An aspartate on a helix puts a negative charge into a site otherwise rich in methionine and other nonpolar residues. It belongs to the target, an MxaD family protein from a Cellvibrionales bacterium, whose sequence here may cover just one domain.

Target sequence: MVELTVIRNISASIDTVWAVLDDYGNLSWIPGADNVEVIGEGVGMTRRLHMPGLDSPIDETLTAKDIAAKTFSYTIPKNAVIPFDDYNATVSVTGDGGSATVNWYCSFDQGDVPEADAKSMIEGSYTMMLDALADKLEA

Starting nanobody: DVQLQESGGGLVQAGGSLRLSCAASGSVLIFAKMGWWRQAPGKEREFVARISRKGETELADSVKGRFTISIDSAENTLALQMNRLKPEDTAVYYCFAKNFLEYWGQGTQVTVSS

Predicted complex (target, then binder):
Amino acid sequence: MVELTVIRNISASIDTVWAVLDDYGNLSWIPGADNVEVIGEGVGMTRRLHMPGLDSPIDETLTAKDIAAKTFSYTIPKNAVIPFDDYNATVSVTGDGGSATVNWYCSFDQGDVPEADAKSMIEGSYTMMLDALADKLEA
Amino acid sequence: DVQLQESGGGLVQAGGSLRLSCAASGSVLIFAKMGWWRQAPGKEREFVARISRKGETELADSVKGRFTISIDSAENTLALQMNRLKPEDTAVYYCFAKNFLEYWGQGTQVTVSS
């Protein structure tokens, strides 16, 4: 069982940051995530990411959203890229009028992957994505 | 930050064998696929072999029956066993690995002389 959190401060308003993240099916802010299929709407919807060079997509299903609290949660079934069971993540945005803090939490069962390597893999992915978000919104 | 480092390249006579190794700075179990590509002078980089986390392999037609790809999880390495080498196998051989991102090594030279 791995738990981790990546926290990123972004020099943009809470509403600006939330508007990007709230648009669950739109991953255009992530480098390399250009082929996303949206299935359904609202809680229960799935963003299906088709990765170049991989035979199977990554399904990310929205399980909860609270617009007032600016938070949402999602699950990812085990797949070729994320070979983990019970993957659950929660994203939240807080801060004040001039800046926002994104908190990206997840938990999963890493199976046979060493805990430190599994943690580093996901932390690195979250960090890369949040750096890209900051680059987009602070420019 | 994952780094890949190839070793085992060199000069060998036609008909000979070489074994390339690729060491990863993190566990090889984090990659969906690992593999080898090669580039001869003046040519585009071409696929040689790849292996999935589950051990499924794919080899280019030009190397089938001569090359074998494997992962040693205990040694945390990817290997390419190259047998019955031909002058046309002369190239820089690159290790690659993929999950969300693609990772490439710096390459190792293989030269096959007649």

All structures and effects described here come from computation, with nothing measured by experiment. Numbering runs sequentially along each chain and follows no antibody scheme. Each variant is made from the incumbent, the best design so far, and compared with it. Substitutions are always in the binder.

## Variant 1: positions 26 and 100

G to L at position 26 in CDR1, with F to M at position 100 in CDR3, scores far below the starting design. The variant has no reliable pose. G26 only grazed target D117, whereas F100 lay against target I58, V81 and I82. Losing the ring on that nonpolar patch may be costly, but so may replacing a flexible glycine.

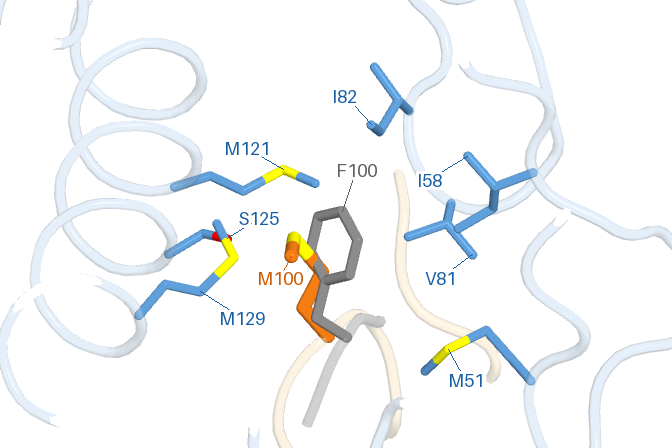
F to M at position 100, laid onto the earlier pose near target I58, V81 and I82, with the old side chain gray, the new one orange and target residues blue. In every panel, a dashed line is a polar contact in that particular model; only those that persist from model to model count as bonds in the text.

## Variant 2: positions 53 and 101

R to Y at position 53 in CDR2 and L to F at position 101 in CDR3 are expected to reduce affinity sharply. R53 hydrogen-bonded to the backbone of target A80 and rested on P83, while L101 touched target M128. The model cannot place this variant with confidence, and either new ring could be responsible.

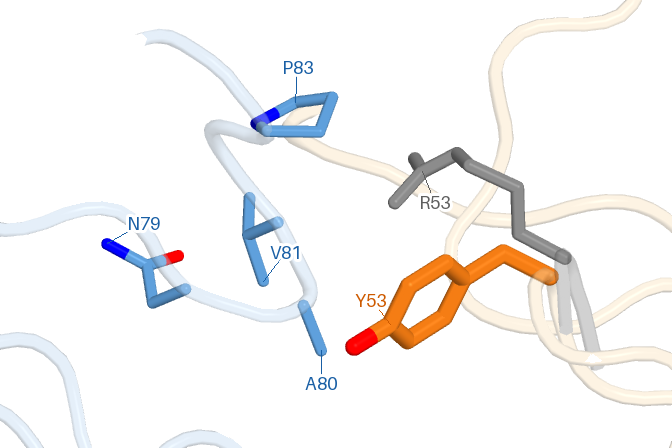
R to Y at position 53, laid onto the earlier pose beside target A80 and P83.

## Variant 3: position 27

S to N at position 27 in CDR1 scores below the incumbent. Like serine, asparagine contacts target P114 and D117 and hydrogen-bonds to D117 through its backbone. Elsewhere, binder K33 gains a salt bridge to target D55, and binder F100 leaves target I58, V81 and I82 for M51 and M128. These changes offer no clear explanation for the drop.

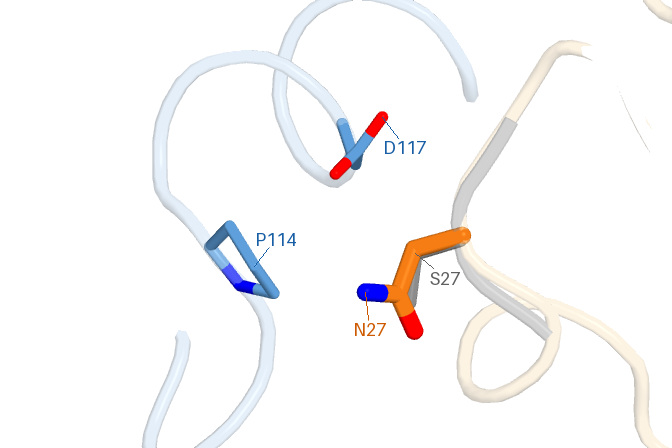
S to N at position 27, with target P114 and D117.

## Variant 4: position 30

With I to F at position 30 in CDR1, the nanobody is expected to be a much weaker binder. The isoleucine sat against D117 and M121 on the target helix, and phenylalanine leaves no dependable pose. This single substitution suggests there is too little room for a ring.

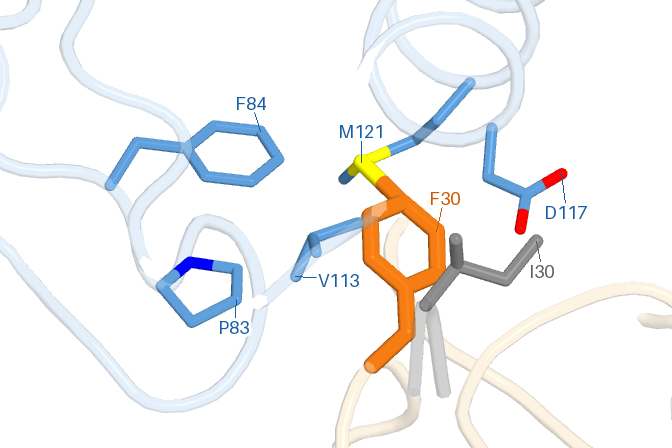
I to F at position 30, near target D117 and M121.

## Variant 5: positions 100 and 101

F to A at position 100 plus L to I at position 101 scores far below the incumbent, and its placement is uncertain. Alanine removes the ring that covered target I58, V81 and I82, while isoleucine moves a branch closer to the backbone where leucine met target M128. Lost nonpolar contact is a plausible cause, though neither change is isolated.

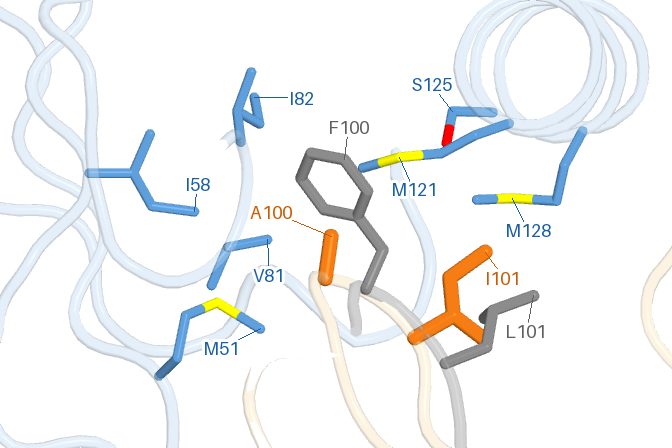
F to A at position 100 and L to I at position 101, with target I58, V81, I82 and M128.

## Variant 6: positions 54 and 98

K to D at position 54 in CDR2, together with K to R at position 98 in CDR3, is expected to enhance affinity. Arginine keeps lysine's contact with target L54 and adds a hydrogen bond to the backbone of P52, for which its guanidinium group is well suited. Binder position 54 has no lasting target contact either way, though its charge reversal could matter. The pair is carried forward, despite binder S27 losing its backbone bond to target D117 and binder F100 losing touch with target I58.

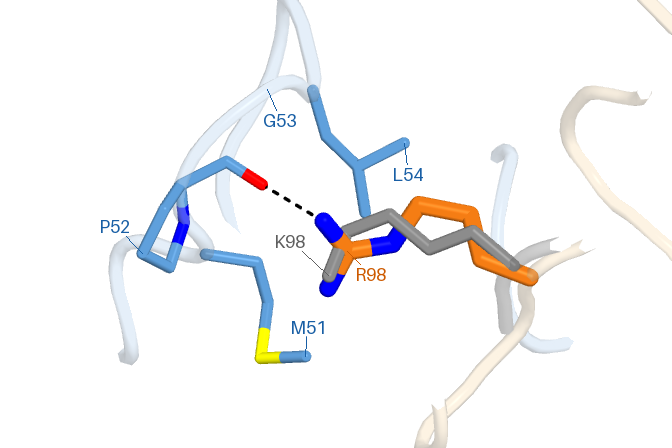
K to R at position 98, beside target P52 and L54.

## Variant 7: positions 29 and 99

A much weaker binder is expected from L to M at position 29 in CDR1 and N to V at position 99 in CDR3. L29 leaned on target V113 and N99 on target M121, and no convincing pose survives their replacement. Both new side chains are nonpolar, so matching a nonpolar partner is apparently not enough.

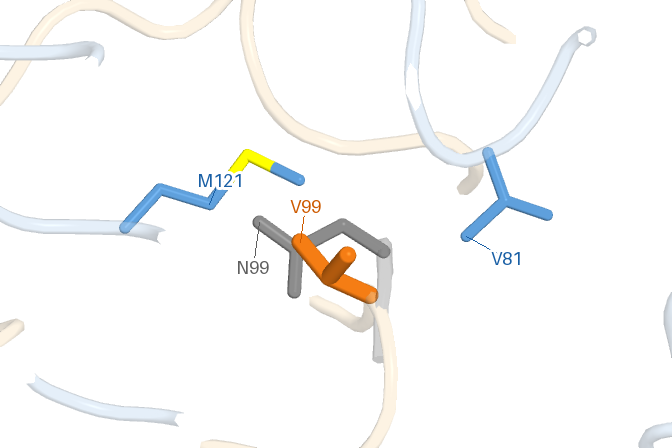
N to V at position 99, with target V81 and M121.

## Variant 8: positions 27 and 30

S to R at position 27 and I to M at position 30 together score far below the incumbent. Both original residues touched target D117, with S27 also meeting P114. Arginine could in principle pair with the aspartate, but the model finds no settled arrangement. The longer side chains may crowd the start of the target helix.

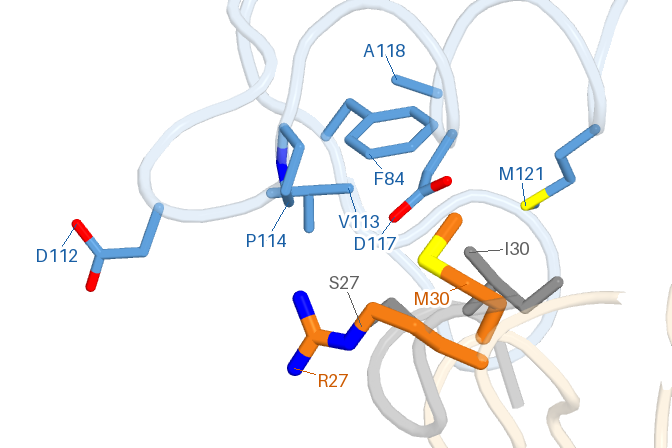
S to R at position 27 and I to M at position 30, around target P114, D117 and M121.

## Variant 9: positions 30 and 98

I to V at position 30 with R to V at position 98 is expected to reduce affinity. Binder V30 retains the contact with target D117 and adds M121. V98 still meets target L54, but its side chain cannot hydrogen-bond to P52. That is the visible loss, although the substitution at 30 may also contribute.

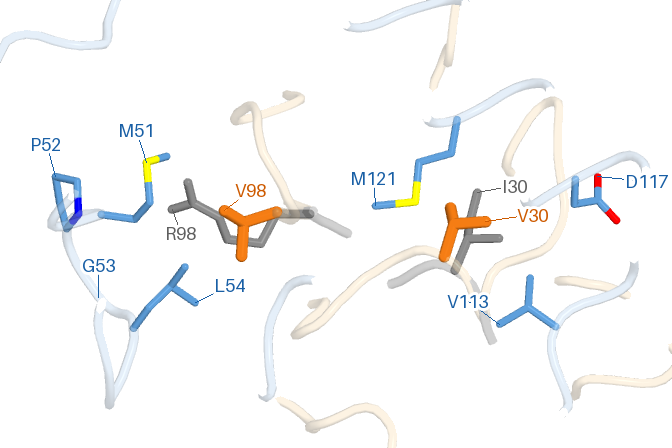
I to V at position 30 and R to V at position 98, with target P52, L54, D117 and M121.

## Variant 10: positions 98 and 100

R to V at position 98, now with F to L at position 100, scores about level with the incumbent, which stays. Valine gives up the bond to target P52 and only brushes L54. Leucine preserves the ring's contacts with target V81, I82, M121 and S125, and binder A32 picks up target V81. The P52 bond is therefore dispensable in this combination, perhaps because packing elsewhere compensates.

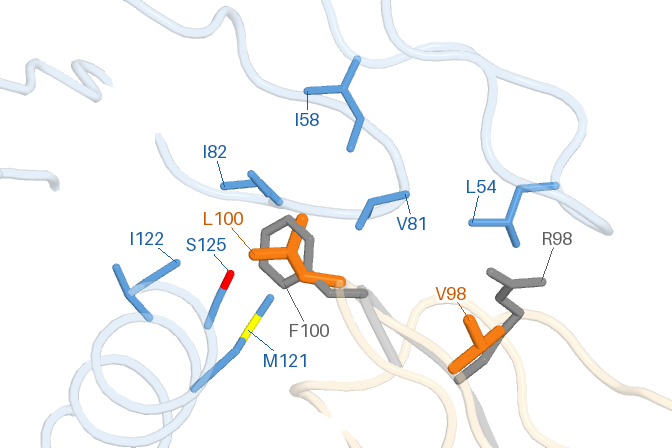
R to V at position 98 and F to L at position 100, with target L54, V81, I82 and M121.

## Variant 11: positions 26 and 30

G to S at position 26 and I to T at position 30 yield a variant that is expected to be a stronger binder. Position 26 still only grazes target D117. Threonine keeps isoleucine's contact with that aspartate, and its smaller, polar side chain may suit a charged neighbour better. Binder S27 regains its backbone bond to D117, and binder L29 reaches target D112. Both substitutions enter the incumbent and share the credit.

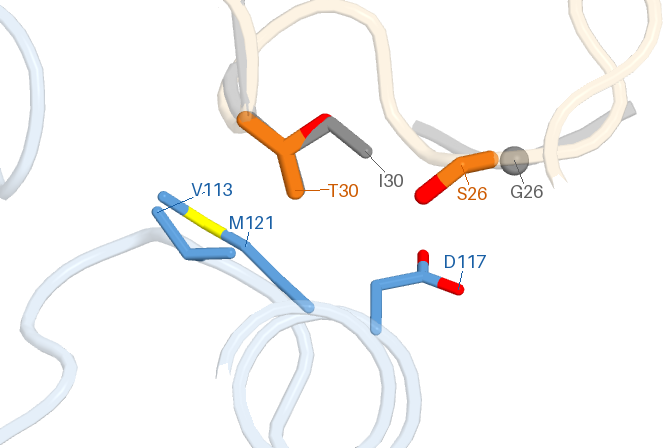
G to S at position 26 and I to T at position 30, near target V113, D117 and M121.

## Variant 12: positions 98 and 100

R to F at position 98 combined with F to L at position 100 is expected to reduce affinity greatly. The pose shifts as F98, lacking the P52 bond, spreads over target M51, L54, I58, V81 and I82. L100 moves to target I122, S125 and Y126, and both its backbone and binder Y103 hydrogen-bond to S125. In CDR1, S27 loses target P114 and its D117 bond, and L29 loses target D112. Since L100 was tolerated alongside V98, the new ring probably drives this displacement.

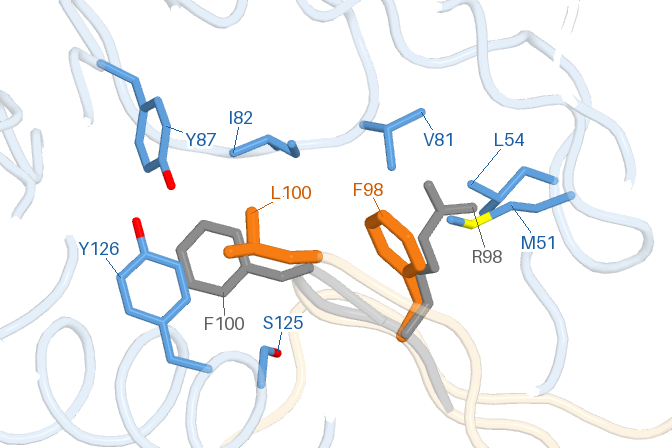
R to F at position 98 and F to L at position 100, with the old binder laid onto the new pose near target M51, L54, V81 and S125.

## Variant 13: positions 30 and 98

T to R at position 30 and R to S at position 98 score far below the incumbent. No trustworthy pose emerges. Arginine may be too long for threonine's place against target D117, despite the complementary charge, while serine offers little reach toward target P52 and L54.

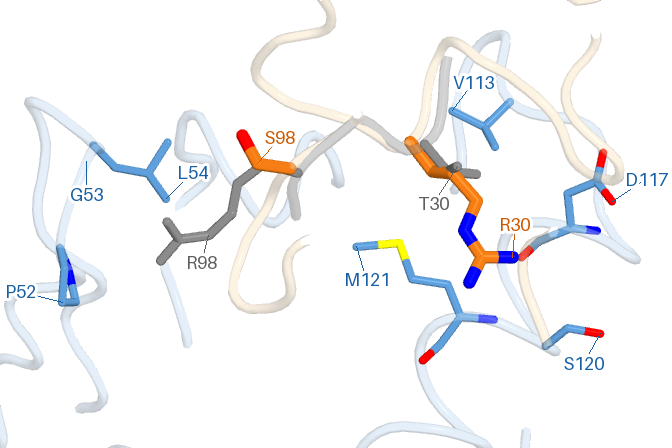
T to R at position 30 and R to S at position 98, laid onto the earlier pose near target P52, L54 and D117.

## Variant 14: position 56

E to D at position 56 in CDR2 is expected to leave affinity essentially unchanged. Neither residue contacts the target consistently and the charge is conserved, which fits a neutral result. The incumbent keeps its glutamate.

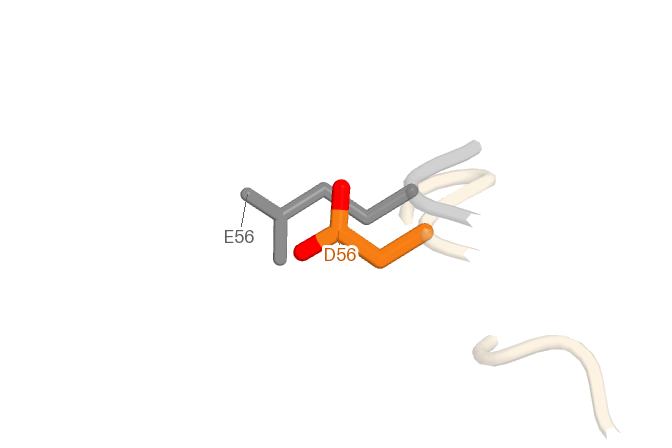
E to D at position 56, with no target residue near enough to be drawn.

## Variant 15: positions 53 and 98

R to M at position 53 plus R to P at position 98 is expected to make a far weaker binder. The arginines hydrogen-bonded to the target backbone at A80 and P52, respectively, and neither replacement can donate such a bond. Proline may also distort CDR3. The variant's position on the target is unresolved.

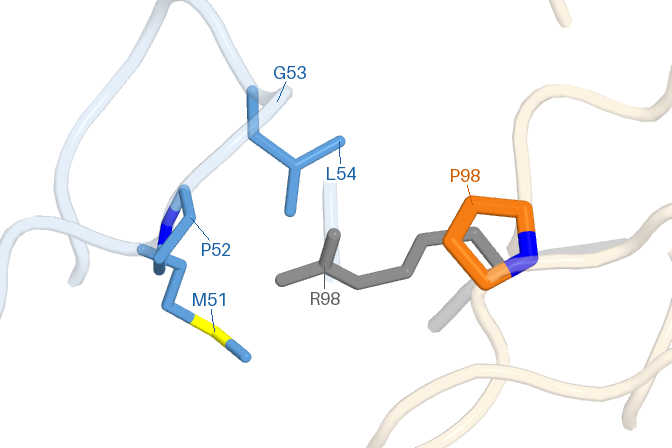
R to P at position 98, laid onto the earlier pose beside target P52 and L54.

## Variant 16: positions 33 and 53

K to F at position 33 in CDR1, with R to N at position 53, scores below the incumbent. F33 adds target G53 to lysine's contact with L54, while binder R98 loses its own L54 contact, possibly displaced by the ring. N53 keeps the backbone bond to target A80 but no longer reaches P83. Binder F100 trades target V81 and I82 for the target's I30, M128 and M129. The cost cannot be assigned to either substitution alone.

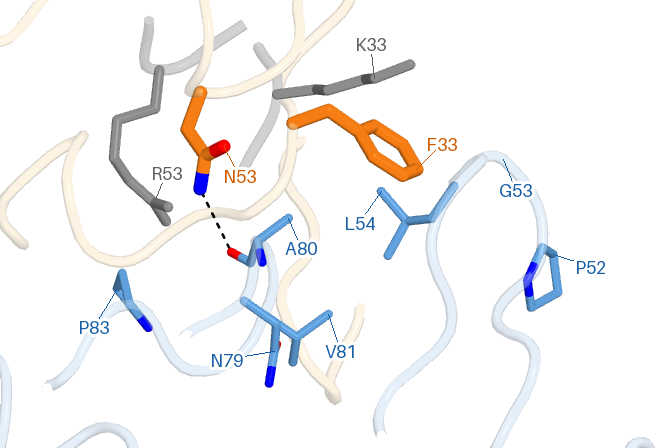
K to F at position 33 and R to N at position 53, with target G53, L54, A80 and P83.

## Variant 17: positions 26 and 98

A large reduction in affinity is expected from S to Y at position 26 and R to I at position 98. Tyrosine swaps a glancing touch on target D117 for contact with S120. Isoleucine loses target L54 and the P52 bond, only skimming that proline. Because variant 10 tolerated losing this bond, the bulk at 26 or the missing L54 contact may matter too.

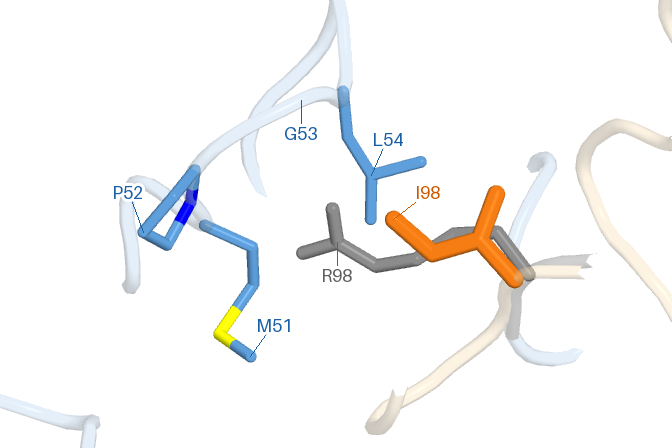
R to I at position 98, next to target P52 and L54.

## Variant 18: position 33

K to Q at position 33 scores above the incumbent and is kept. Glutamine rests on target L54 as lysine did, and a neutral amide may sit more comfortably beside that leucine and binder R98 than a positive charge does. Binder F100 leaves target V81, I82 and M121 for the target's I30 and M128. Similar moves accompanied lower scores in variants 3 and 16, so this shift alone does not explain the gain.

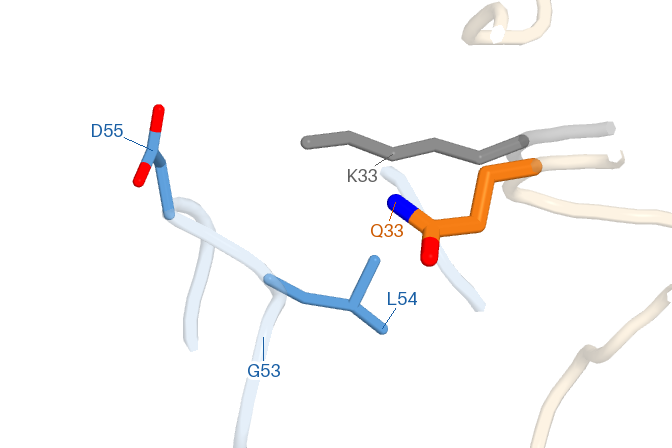
K to Q at position 33, beside target G53, L54 and D55.

## What the predictions favor

Variant 18 is the best design overall, scoring far above the start with a confidently modelled interface. It carries G to S at position 26, I to T at position 30, K to Q at position 33, K to D at position 54 and K to R at position 98.

Final sequence: DVQLQESGGGLVQAGGSLRLSCAASSSVLTFAQMGWWRQAPGKEREFVARISRDGETELADSVKGRFTISIDSAENTLALQMNRLKPEDTAVYYCFARNFLEYWGQGTQVTVSS

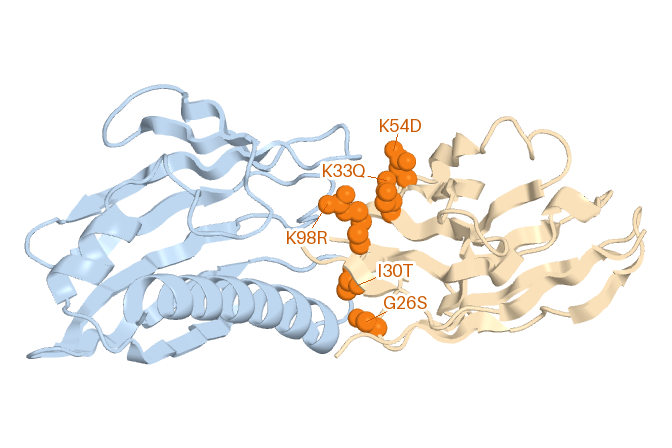
The final complex, with the target pale blue, the binder pale orange and side chains that differ from the start as orange spheres.

Around target D117, the predictions favor compact CDR1 side chains. Binder S27 touches target P114 and bonds to D117 through its backbone, T30 meets D117 and M121, and L29 covers D112 and V113.

Along the target's loops, they favor hydrogen-bond donors with enough reach to pack as well: binder R53 at target A80 and P83, and binder R98 at target P52 and L54. Small A32 and neutral, polar Q33 also lie against that leucine.

The target's methionines call mainly for substantial nonpolar side chains. Binder F100 contacts the target's I30, M51, M128 and M129, binder L101 meets M128, and polar N99 rests on M121. Leucine at 100 is tolerated in one combination.

The predictions argue most directly against phenylalanine at binder position 30 and asparagine at 27. Paired substitutions also caution against bulky or long residues at 26, 27 and 30, a ring at 98, alanine at 100, and removing the hydrogen-bond donor at 53.